Target, a HigA family addiction module antitoxin from unclassified Caudoviricetes: MEIKHAGQLLKEKCEELKISGYSLAKDIGVSNSTITRLFNLETKMTCELALKLESCQKLKLKANTWMKYQVNYDIYCLREVQVKNTNKNN

Starting antibody Fv (heavy chain H: and light chain L:, each numbered sequentially; unprefixed residues are the target's): VH: EVQLQQSGAELVRAGSSVKMSCKASGYSFTYYFMNWVKQRPGQGLEWIGYIIPYYGKAKYNEKFKGKTTLTVDKSSSTAYMQLRSLTSEDSAVYFCARGGGPSSPRTMGYWGQGTTLTVSS VL: DISMTQGTSSLSARLGDRVTISCRASQDISNYLNWYQQKPDGTVSLLIYYTNKLHSGVPSRFSGSGSGTDYSLTISTLEQEDIATYFCQQGYSAPLTFGGGTKLEIK

Co-folded model of the target and the binder:
Amino acid sequence: MEIKHAGQLLKEKCEELKISGYSLAKDIGVSNSTITRLFNLETKMTCELALKLESCQKLKLKANTWMKYQVNYDIYCLREVQVKNTNKNN
Amino acid sequence: EVQLQQSGAELVRAGSSVKMSCKASGYSFTYYFMNWVKQRPGQGLEWIGYIIPYYGKAKYNEKFKGKTTLTVDKSSSTAYMQLRSLTSEDSAVYFCARGGGPSSPRTMGYWGQGTTLTVSS
Amino acid sequence: DISMTQGTSSLSARLGDRVTISCRASQDISNYLNWYQQKPDGTVSLLIYYTNKLHSGVPSRFSGSGSGTDYSLTISTLEQEDIATYFCQQGYSAPLTFGGGTKLEIK
Repeated sequence: MEIKHAGQLLKEKCEELKISGYSLAKDIGVSNSTITRLFNLETKMTCELALKLESCQKLKLKANTWMKYQVNYDIYCLREVQVKNTNKNN
Repeated sequence: EVQLQQSGAELVRAGSSVKMSCKASGYSFTYYFMNWVKQRPGQGLEWIGYIIPYYGKAKYNEKFKGKTTLTVDKSSSTAYMQLRSLTSEDSAVYFCARGGGPSSPRTMGYWGQGTTLTVSS
Repeated sequence: DISMTQGTSSLSARLGDRVTISCRASQDISNYLNWYQQKPDGTVSLLIYYTNKLHSGVPSRFSGSGSGTDYSLTISTLEQEDIATYFCQQGYSAPLTFGGGTKLEIK
């Protein structure tokens, strides 16, 4: 699995499918700023938002997949900057 | 078009501190790590570290820990580098360079024009 | 730390020549090797990443090869705009390190 923030994945999927952030927000019943902040990585994916995104027939991704991306990104980045417990990276 | 615009040349006294900036445009600032690289006159390139804009946390070359502080302002898409306790050894050109995301964090695809720092005694 | 050695600090060649610049790592870096060009005005740009992949917009006369500890950058047909200093850089492990550079001049 490629490592990327779930907000980046969402933006890239929307670009591929030609769905605007405003159209997505309307479709899943959230504010435009919720989607914009996530696209800009000002917030992170939550389980509640992931479930709303799962209901979007066009995206075709399960909530667990959104959360896997978010968790993998967070852990990777924090390991990179962790001094005490840094493992060798490739 | 990806662009990294660095702040202008600095002439500062030994013992002081300086903070230089790198303004990013043409891409989603938080998606990529930002590297900083030092080049002394007539010499090669030396990696200082990178900052992860999403977390505002940096990984440093141990040689530069204590000398440098890397920060970001996500709202203005700007990365900063502060150098402290300046000596003549700090006189150099300093580049910011955009790395990849976590999948390719160690390839510097786009570079700023460099900021020249001159430290006088 | 992984040291990077470019065996030639300066190299002269004629327009149209085939030019090869070498780079050696102090240990196996598993093809995590990048090449950068620094023009005389100080401008730095990525040419090649992951040993042999051309960065966007880079002319096809540039190519990279190598494995393990030994890597090369090749310019198939030297052009005037290729006057520059060329640096290799390993991305295998932090701290990221560069070779000392090879200054390319035209005779």

All structures and binding outcomes here are computed predictions, and none has been measured.

## Mutant 1

Problem: What does H:A58T, in CDR-H2, do to the starting design?

Solution: It is predicted to destabilize the complex greatly. H:Ala58 only grazes the target's Val81, and with threonine no reliable binding pose emerges. A β-branched side chain may disturb the loop, though so faint a contact cannot explain the loss. The starting design remains the running best.

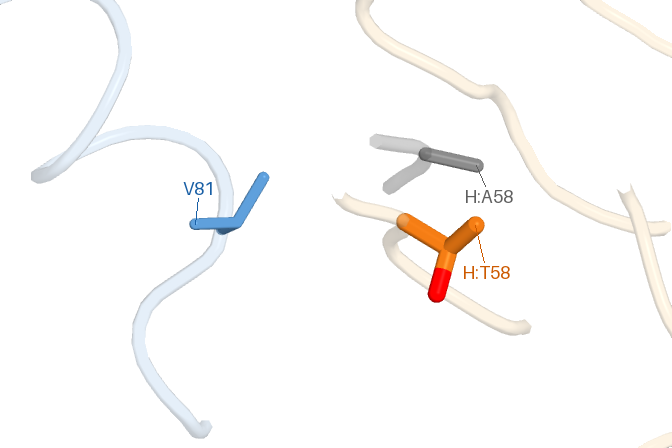
H:A58T beside the target's Val81, with the old side chain in gray, the new one in orange and target residues in blue. These views use one predicted model apiece and draw its polar contacts as dashes; some don't hold up in repeat predictions, and the text doesn't count them.

## Mutant 2

Problem: How does isoleucine serve in place of a CDR-H2 tyrosine, in H:Y54I?

Solution: The mutation is predicted to destabilize the complex and is dropped. H:Tyr54 rests against His5, Leu41 and Tyr73, three widely separated parts of the target sequence. Isoleucine keeps only Tyr73, probably lacking the reach to span them, and a new contact between H:Lys57 and Leu78 does not compensate.

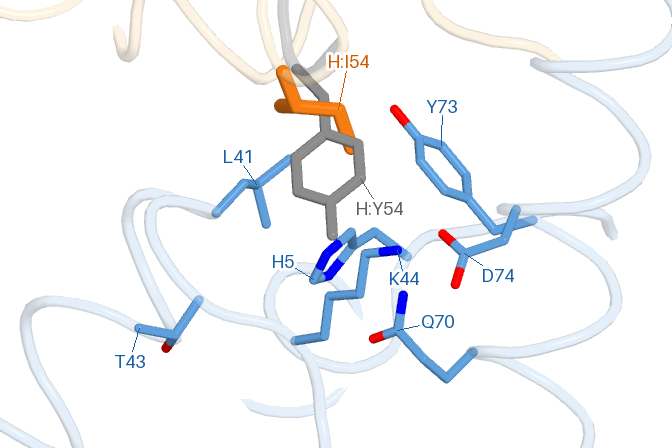
H:Y54I among target residues including His5, Leu41 and Tyr73.

## Mutant 3

Problem: What comes of enlarging a CDR-H1 ring with H:Y31W?

Solution: Predicted stability is essentially unchanged. Like tyrosine, tryptophan lies against Gln8 and Leu41 and hydrogen-bonds to the Phe39 backbone. It also reaches Lys11, to no evident benefit, so the running best keeps H:Tyr31.

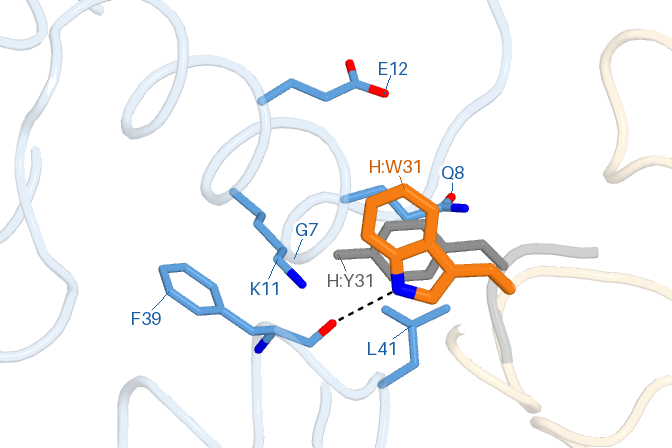
H:Y31W near the target's Gln8, Lys11, Phe39 and Leu41.

## Mutant 4

Problem: What happens when H:K59Y trades a CDR-H2 lysine for an aromatic residue?

Solution: A large destabilization is predicted, and the mutation is discarded. H:Lys59 donates a hydrogen bond to the backbone of Glu80, while the mutant has no dependable pose. A slender, flexible amine may suit this helix end better than a rigid ring.

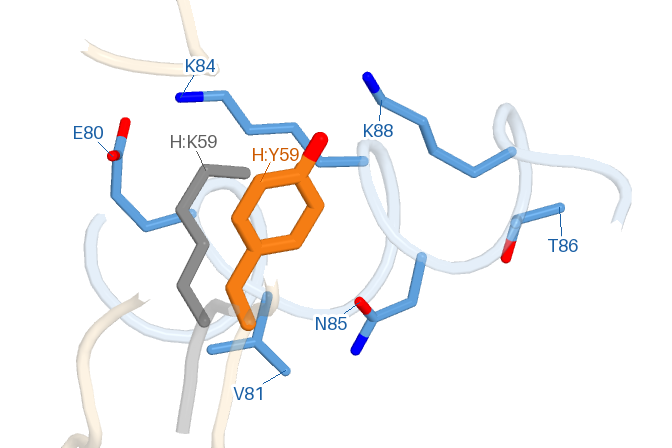
H:K59Y near the target's Glu80, Val81 and Lys84.

## Mutant 5

Problem: How does H:Y31M/H:Y55H/H:P102L, which alters every heavy-chain CDR, compare with the running best?

Solution: It is predicted neither to stabilize nor to destabilize the complex, and is not kept. H:Met31 retains Gln8 and Leu41 but gives up the Phe39 hydrogen bond. H:His55 exchanges tyrosine's bond to Asp74 for one to the Cys77 backbone and adds contact with Val81. In CDR-H3, H:Leu102 holds Ile3 and Tyr73 but loses Tyr76. Neighboring residues also gain and lose contacts, so the effects may cancel.

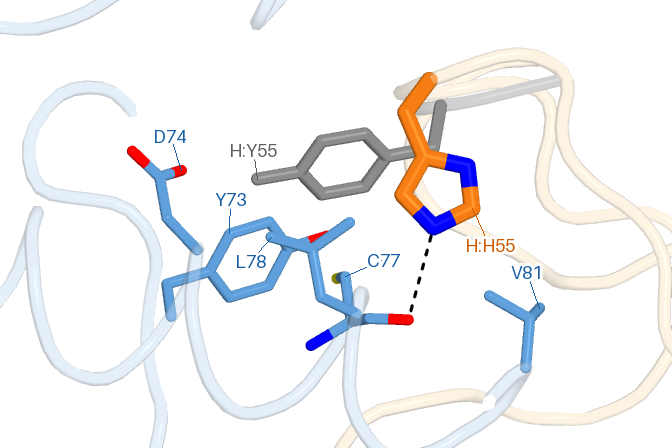
H:Y55H beside the target's Asp74, Cys77, Leu78 and Val81.

## Mutant 6

Problem: What is the effect of H:Y55V/H:K57L/H:S103I, which puts aliphatic side chains in CDR-H2 and CDR-H3?

Solution: This mutant is predicted to stabilize the complex and becomes the running best. H:Val55 keeps Cys77 while surrendering Asp74 and Leu78. H:Leu57 meets Val81 as lysine did, but without bringing a charge to that nonpolar surface. H:Ile103 replaces serine's hydrogen bond to the Ile3 backbone with packing against Ile3, Tyr73 and Tyr76, and its own backbone bonds to Tyr76.

Around Glu80, H:Phe33 and H:Tyr50 gain contacts and H:Lys59 loses its bond. A better hydrophobic match is plausible, but this mutant cannot separate the three contributions.

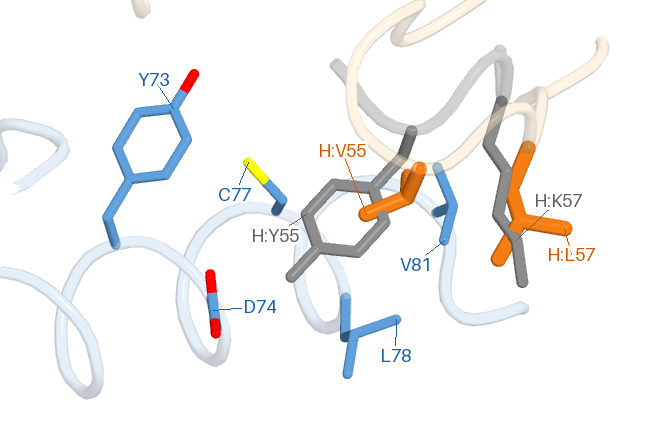
H:Y55V/H:K57L near the target's Asp74, Cys77, Leu78 and Val81.

## Mutant 7

Problem: How does H:T30Y/H:Y50N/H:Y54W fare, with changes in CDR-H1 and CDR-H2?

Solution: It is predicted to destabilize the complex severely and is set aside. In the running best, H:Thr30 hydrogen-bonds to the Asn40 backbone, H:Tyr50 to Glu80, and H:Tyr54 to Gln70 and Asp74. All three hydroxyl groups are moved or removed at once, and no convincing pose remains to show which change matters most.

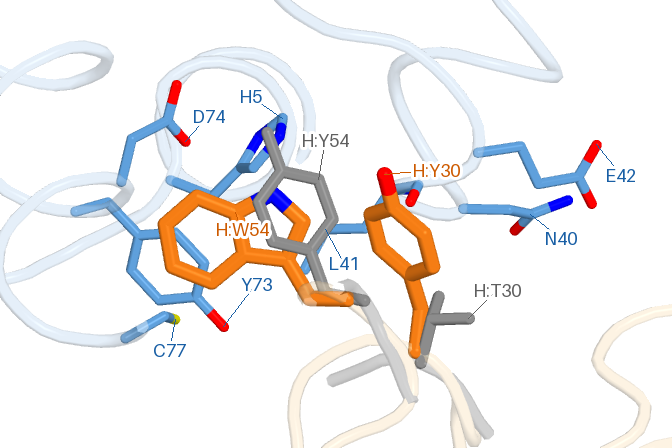
H:T30Y/H:Y54W laid onto the running best's pose, near the target's Asn40, Leu41, Tyr73 and Asp74.

## Mutant 8

Problem: What follows from H:S28N/H:Y31H/H:Y50L, in the same two loops?

Solution: The prediction is a less stable complex, so the running best stands. H:Asn28 forms a hydrogen bond to Asn40, which serine only brushed. H:His31 keeps the Phe39 backbone bond but packs against fewer residues. H:Leu50 has no hydroxyl and loses both bonds to Glu80, a plausible cost, though an untested one on its own.

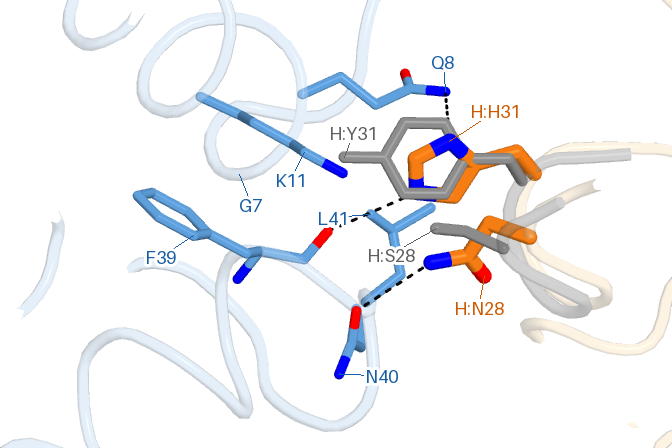
H:S28N/H:Y31H near the target's Gln8, Lys11, Phe39 and Asn40.

## Mutant 9

Problem: What does H:Y54S/H:L57F/H:P102G, spanning CDR-H2 and CDR-H3, do?

Solution: Strong destabilization is predicted, and nothing is carried forward. The mutant has no trustworthy pose. Serine is too short to reproduce the many contacts of H:Tyr54, phenylalanine adds bulk beside Val81, and glycine may loosen CDR-H3, where proline made only light contact. Any of these could contribute.

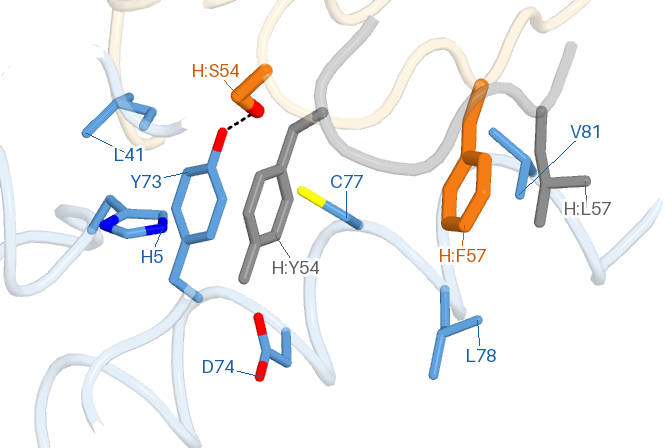
H:Y54S/H:L57F near the target's His5, Leu41, Tyr73 and Val81.

## Mutant 10

Problem: How does the complex respond to H:P105F in CDR-H3?

Solution: The mutation is predicted to destabilize it and is not adopted. Proline skims Tyr76 and Glu80, and phenylalanine skims only Glu80. The pose shifts, costing H:Thr30 and H:Tyr31 their bonds to the backbones of Asn40 and Phe39. Proline may matter more for loop shape than for direct contact.

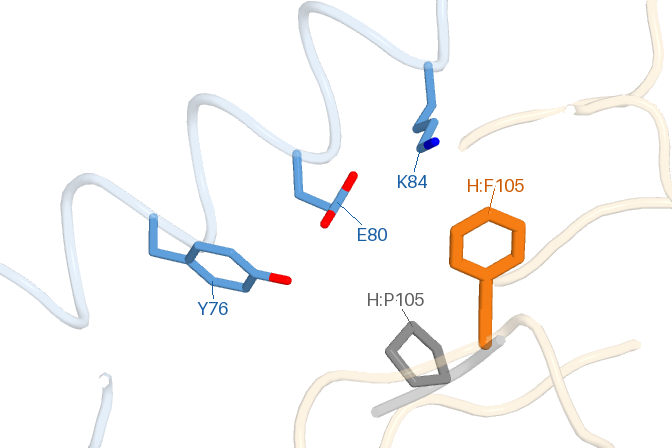
H:P105F near the target's Tyr76, Glu80 and Lys84.

## Mutant 11

Problem: What is the result of H:T30I/H:Y31D/H:R106T, in CDR-H1 and CDR-H3?

Solution: The complex is predicted to be far less stable, leaving the running best in place. Isoleucine lacks the hydroxyl of H:Thr30, aspartate puts a charge where a ring lay against Leu41, and threonine cannot form the salt bridge that H:Arg106 makes with Glu80. With no credible pose, the loss cannot be apportioned.

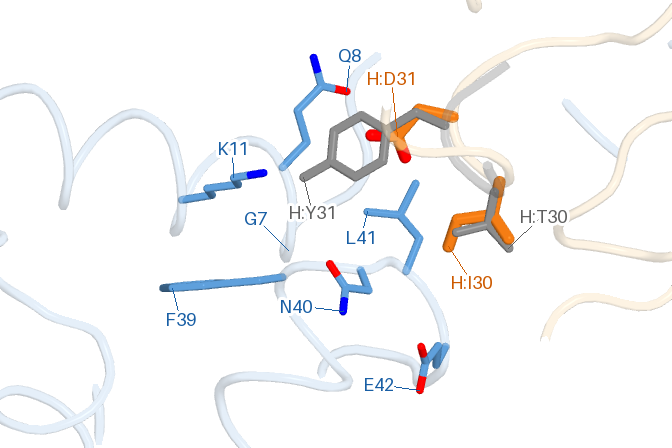
H:T30I/H:Y31D laid onto the running best's pose, near the target's Phe39, Asn40 and Leu41.

## Mutant 12

Problem: What changes with H:K59R, which preserves the positive charge in CDR-H2?

Solution: It is predicted to destabilize the complex, and lysine stays. In the running best, H:Lys59 bonds to the Gln82 backbone, whereas arginine bonds to the Glu80 backbone and leans on Val81. H:Ser28 and H:Thr30 gain hydrogen bonds, but H:Tyr31 loses its bond to Phe39 and its packing with Asn40. As with tyrosine here, a bulkier end group seems to fit less well.

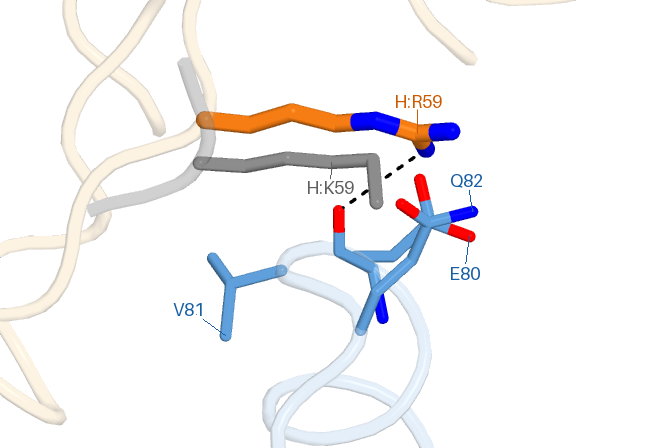
H:K59R beside the target's Glu80, Val81 and Gln82.

## Mutant 13

Problem: What happens when H:I103S restores the original CDR-H3 serine?

Solution: The reversion is predicted to stabilize the complex and becomes the running best. Isoleucine touched Ile3, Tyr73 and Tyr76, while serine now makes no persistent contact. H:Tyr31 also lets go of Asn40, and H:Tyr54 of Lys44, so the contacts do not explain the gain. It does suggest that Mutant 6 owed its advantage to H:Y55V/H:K57L.

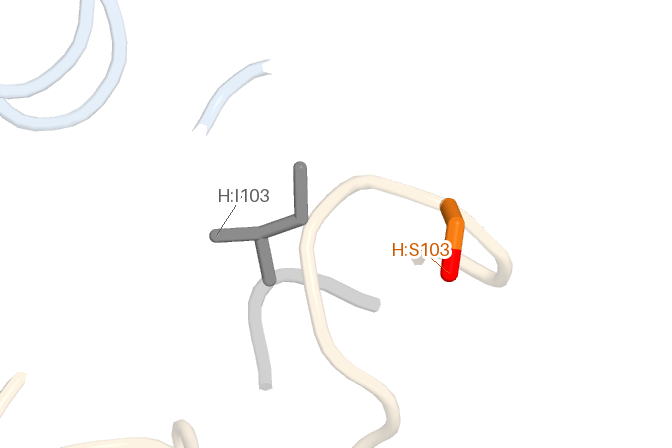
H:I103S, with the previous binder laid onto the new pose and no target residue close enough to draw.

## Mutant 14

Problem: What does a positive charge in CDR-L3, from L:A94K, do?

Solution: Destabilization is predicted, so the light chain stays as it was. Alanine has no lasting target contact, while lysine forms a salt bridge with Glu80 and bonds to its backbone. However, H:Tyr31 loses its Phe39 bond and now meets Lys4, His5 and Tyr73. Glu80 already pairs with H:Arg106, and a second partner may not repay that rearrangement.

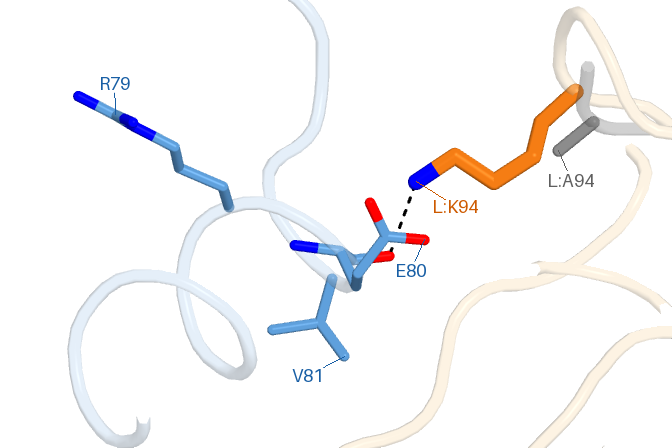
L:A94K near the target's Arg79, Glu80 and Val81.

## Mutant 15

Problem: How does H:S28H, in CDR-H1, compare with the running best?

Solution: It is predicted to destabilize the complex and is left behind. Both side chains hydrogen-bond to Lys11, and histidine also packs against it. Yet H:Pro102 loses Ile3 and Tyr76, suggesting that the larger residue alters how the antibody sits.

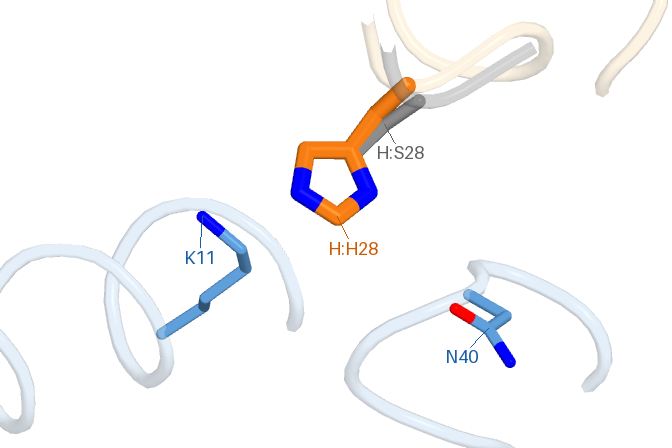
H:S28H beside the target's Lys11 and Asn40.

## Mutant 16

Problem: What comes of H:F33Y/H:Y54K/H:A58Q, across CDR-H1 and CDR-H2?

Solution: The mutant is predicted to destabilize the complex sharply and is not retained. No reliable pose is found. Tyrosine adds a hydroxyl where H:Phe33 lies against Tyr76 and Glu80, lysine removes the extensively engaged ring of H:Tyr54, and glutamine enlarges H:Ala58. The last two positions were sensitive to single mutations, but no one change can be blamed here.

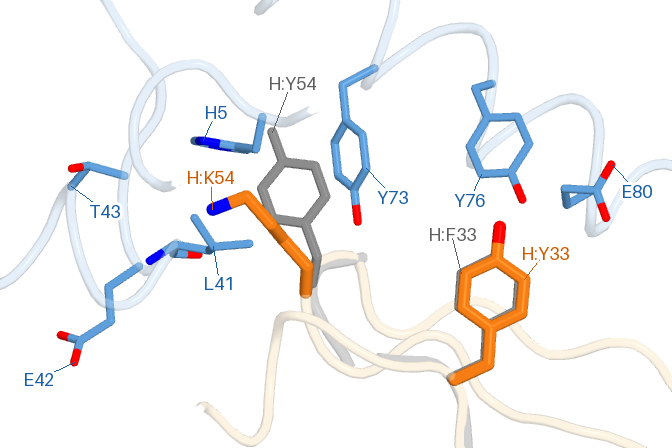
H:F33Y/H:Y54K laid onto the running best's pose, near the target's His5, Tyr73, Tyr76 and Glu80.

## The overall best

Mutant 13 differs from the start only by H:Y55V/H:K57L. It is predicted to form a far more stable complex, with moderate confidence in the modelled interface.

Final sequence: VH: EVQLQQSGAELVRAGSSVKMSCKASGYSFTYYFMNWVKQRPGQGLEWIGYIIPYVGLAKYNEKFKGKTTLTVDKSSSTAYMQLRSLTSEDSAVYFCARGGGPSSPRTMGYWGQGTTLTVSS VL: DISMTQGTSSLSARLGDRVTISCRASQDISNYLNWYQQKPDGTVSLLIYYTNKLHSGVPSRFSGSGSGTDYSLTISTLEQEDIATYFCQQGYSAPLTFGGGTKLEIK

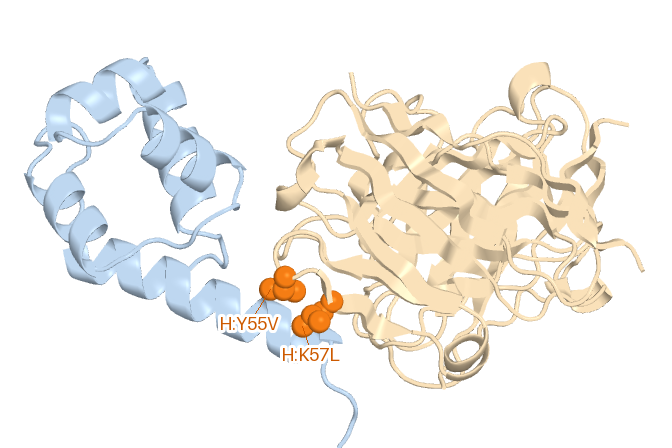
The whole final complex, with the target in pale blue, the binder in pale orange and the side chains that differ from the start as orange spheres.

## What this target wants

The predictions favor a heavy-chain interface centered on H:Tyr54, whose ring lies among His5, Leu41 and Tyr73 and which hydrogen-bonds to His5, Gln70 and Asp74. Beside the helix carrying Cys77 and Val81, they favor aliphatic side chains: the unchanged H:Ile52, and H:Val55 and H:Leu57 as a pair.

Glu80 is met by the hydroxyl of H:Tyr50, the charge of H:Arg106 and the ring of H:Phe33, although none was varied alone. In CDR-H1, small hydroxyl-bearing H:Ser28 and H:Thr30 bond to Lys11 and the Asn40 backbone. Heavy position 31 appears to suit a large side chain against Gln8 and Leu41, with tyrosine and tryptophan about equal.

The predictions argue against replacing H:Tyr54, H:Lys59 or H:Pro105, enlarging H:Ser28 or H:Ala58, putting isoleucine in place of H:Ser103, or adding lysine at L:Ala94. An extra contact is no assurance of better predicted binding, especially when others are lost across the interface.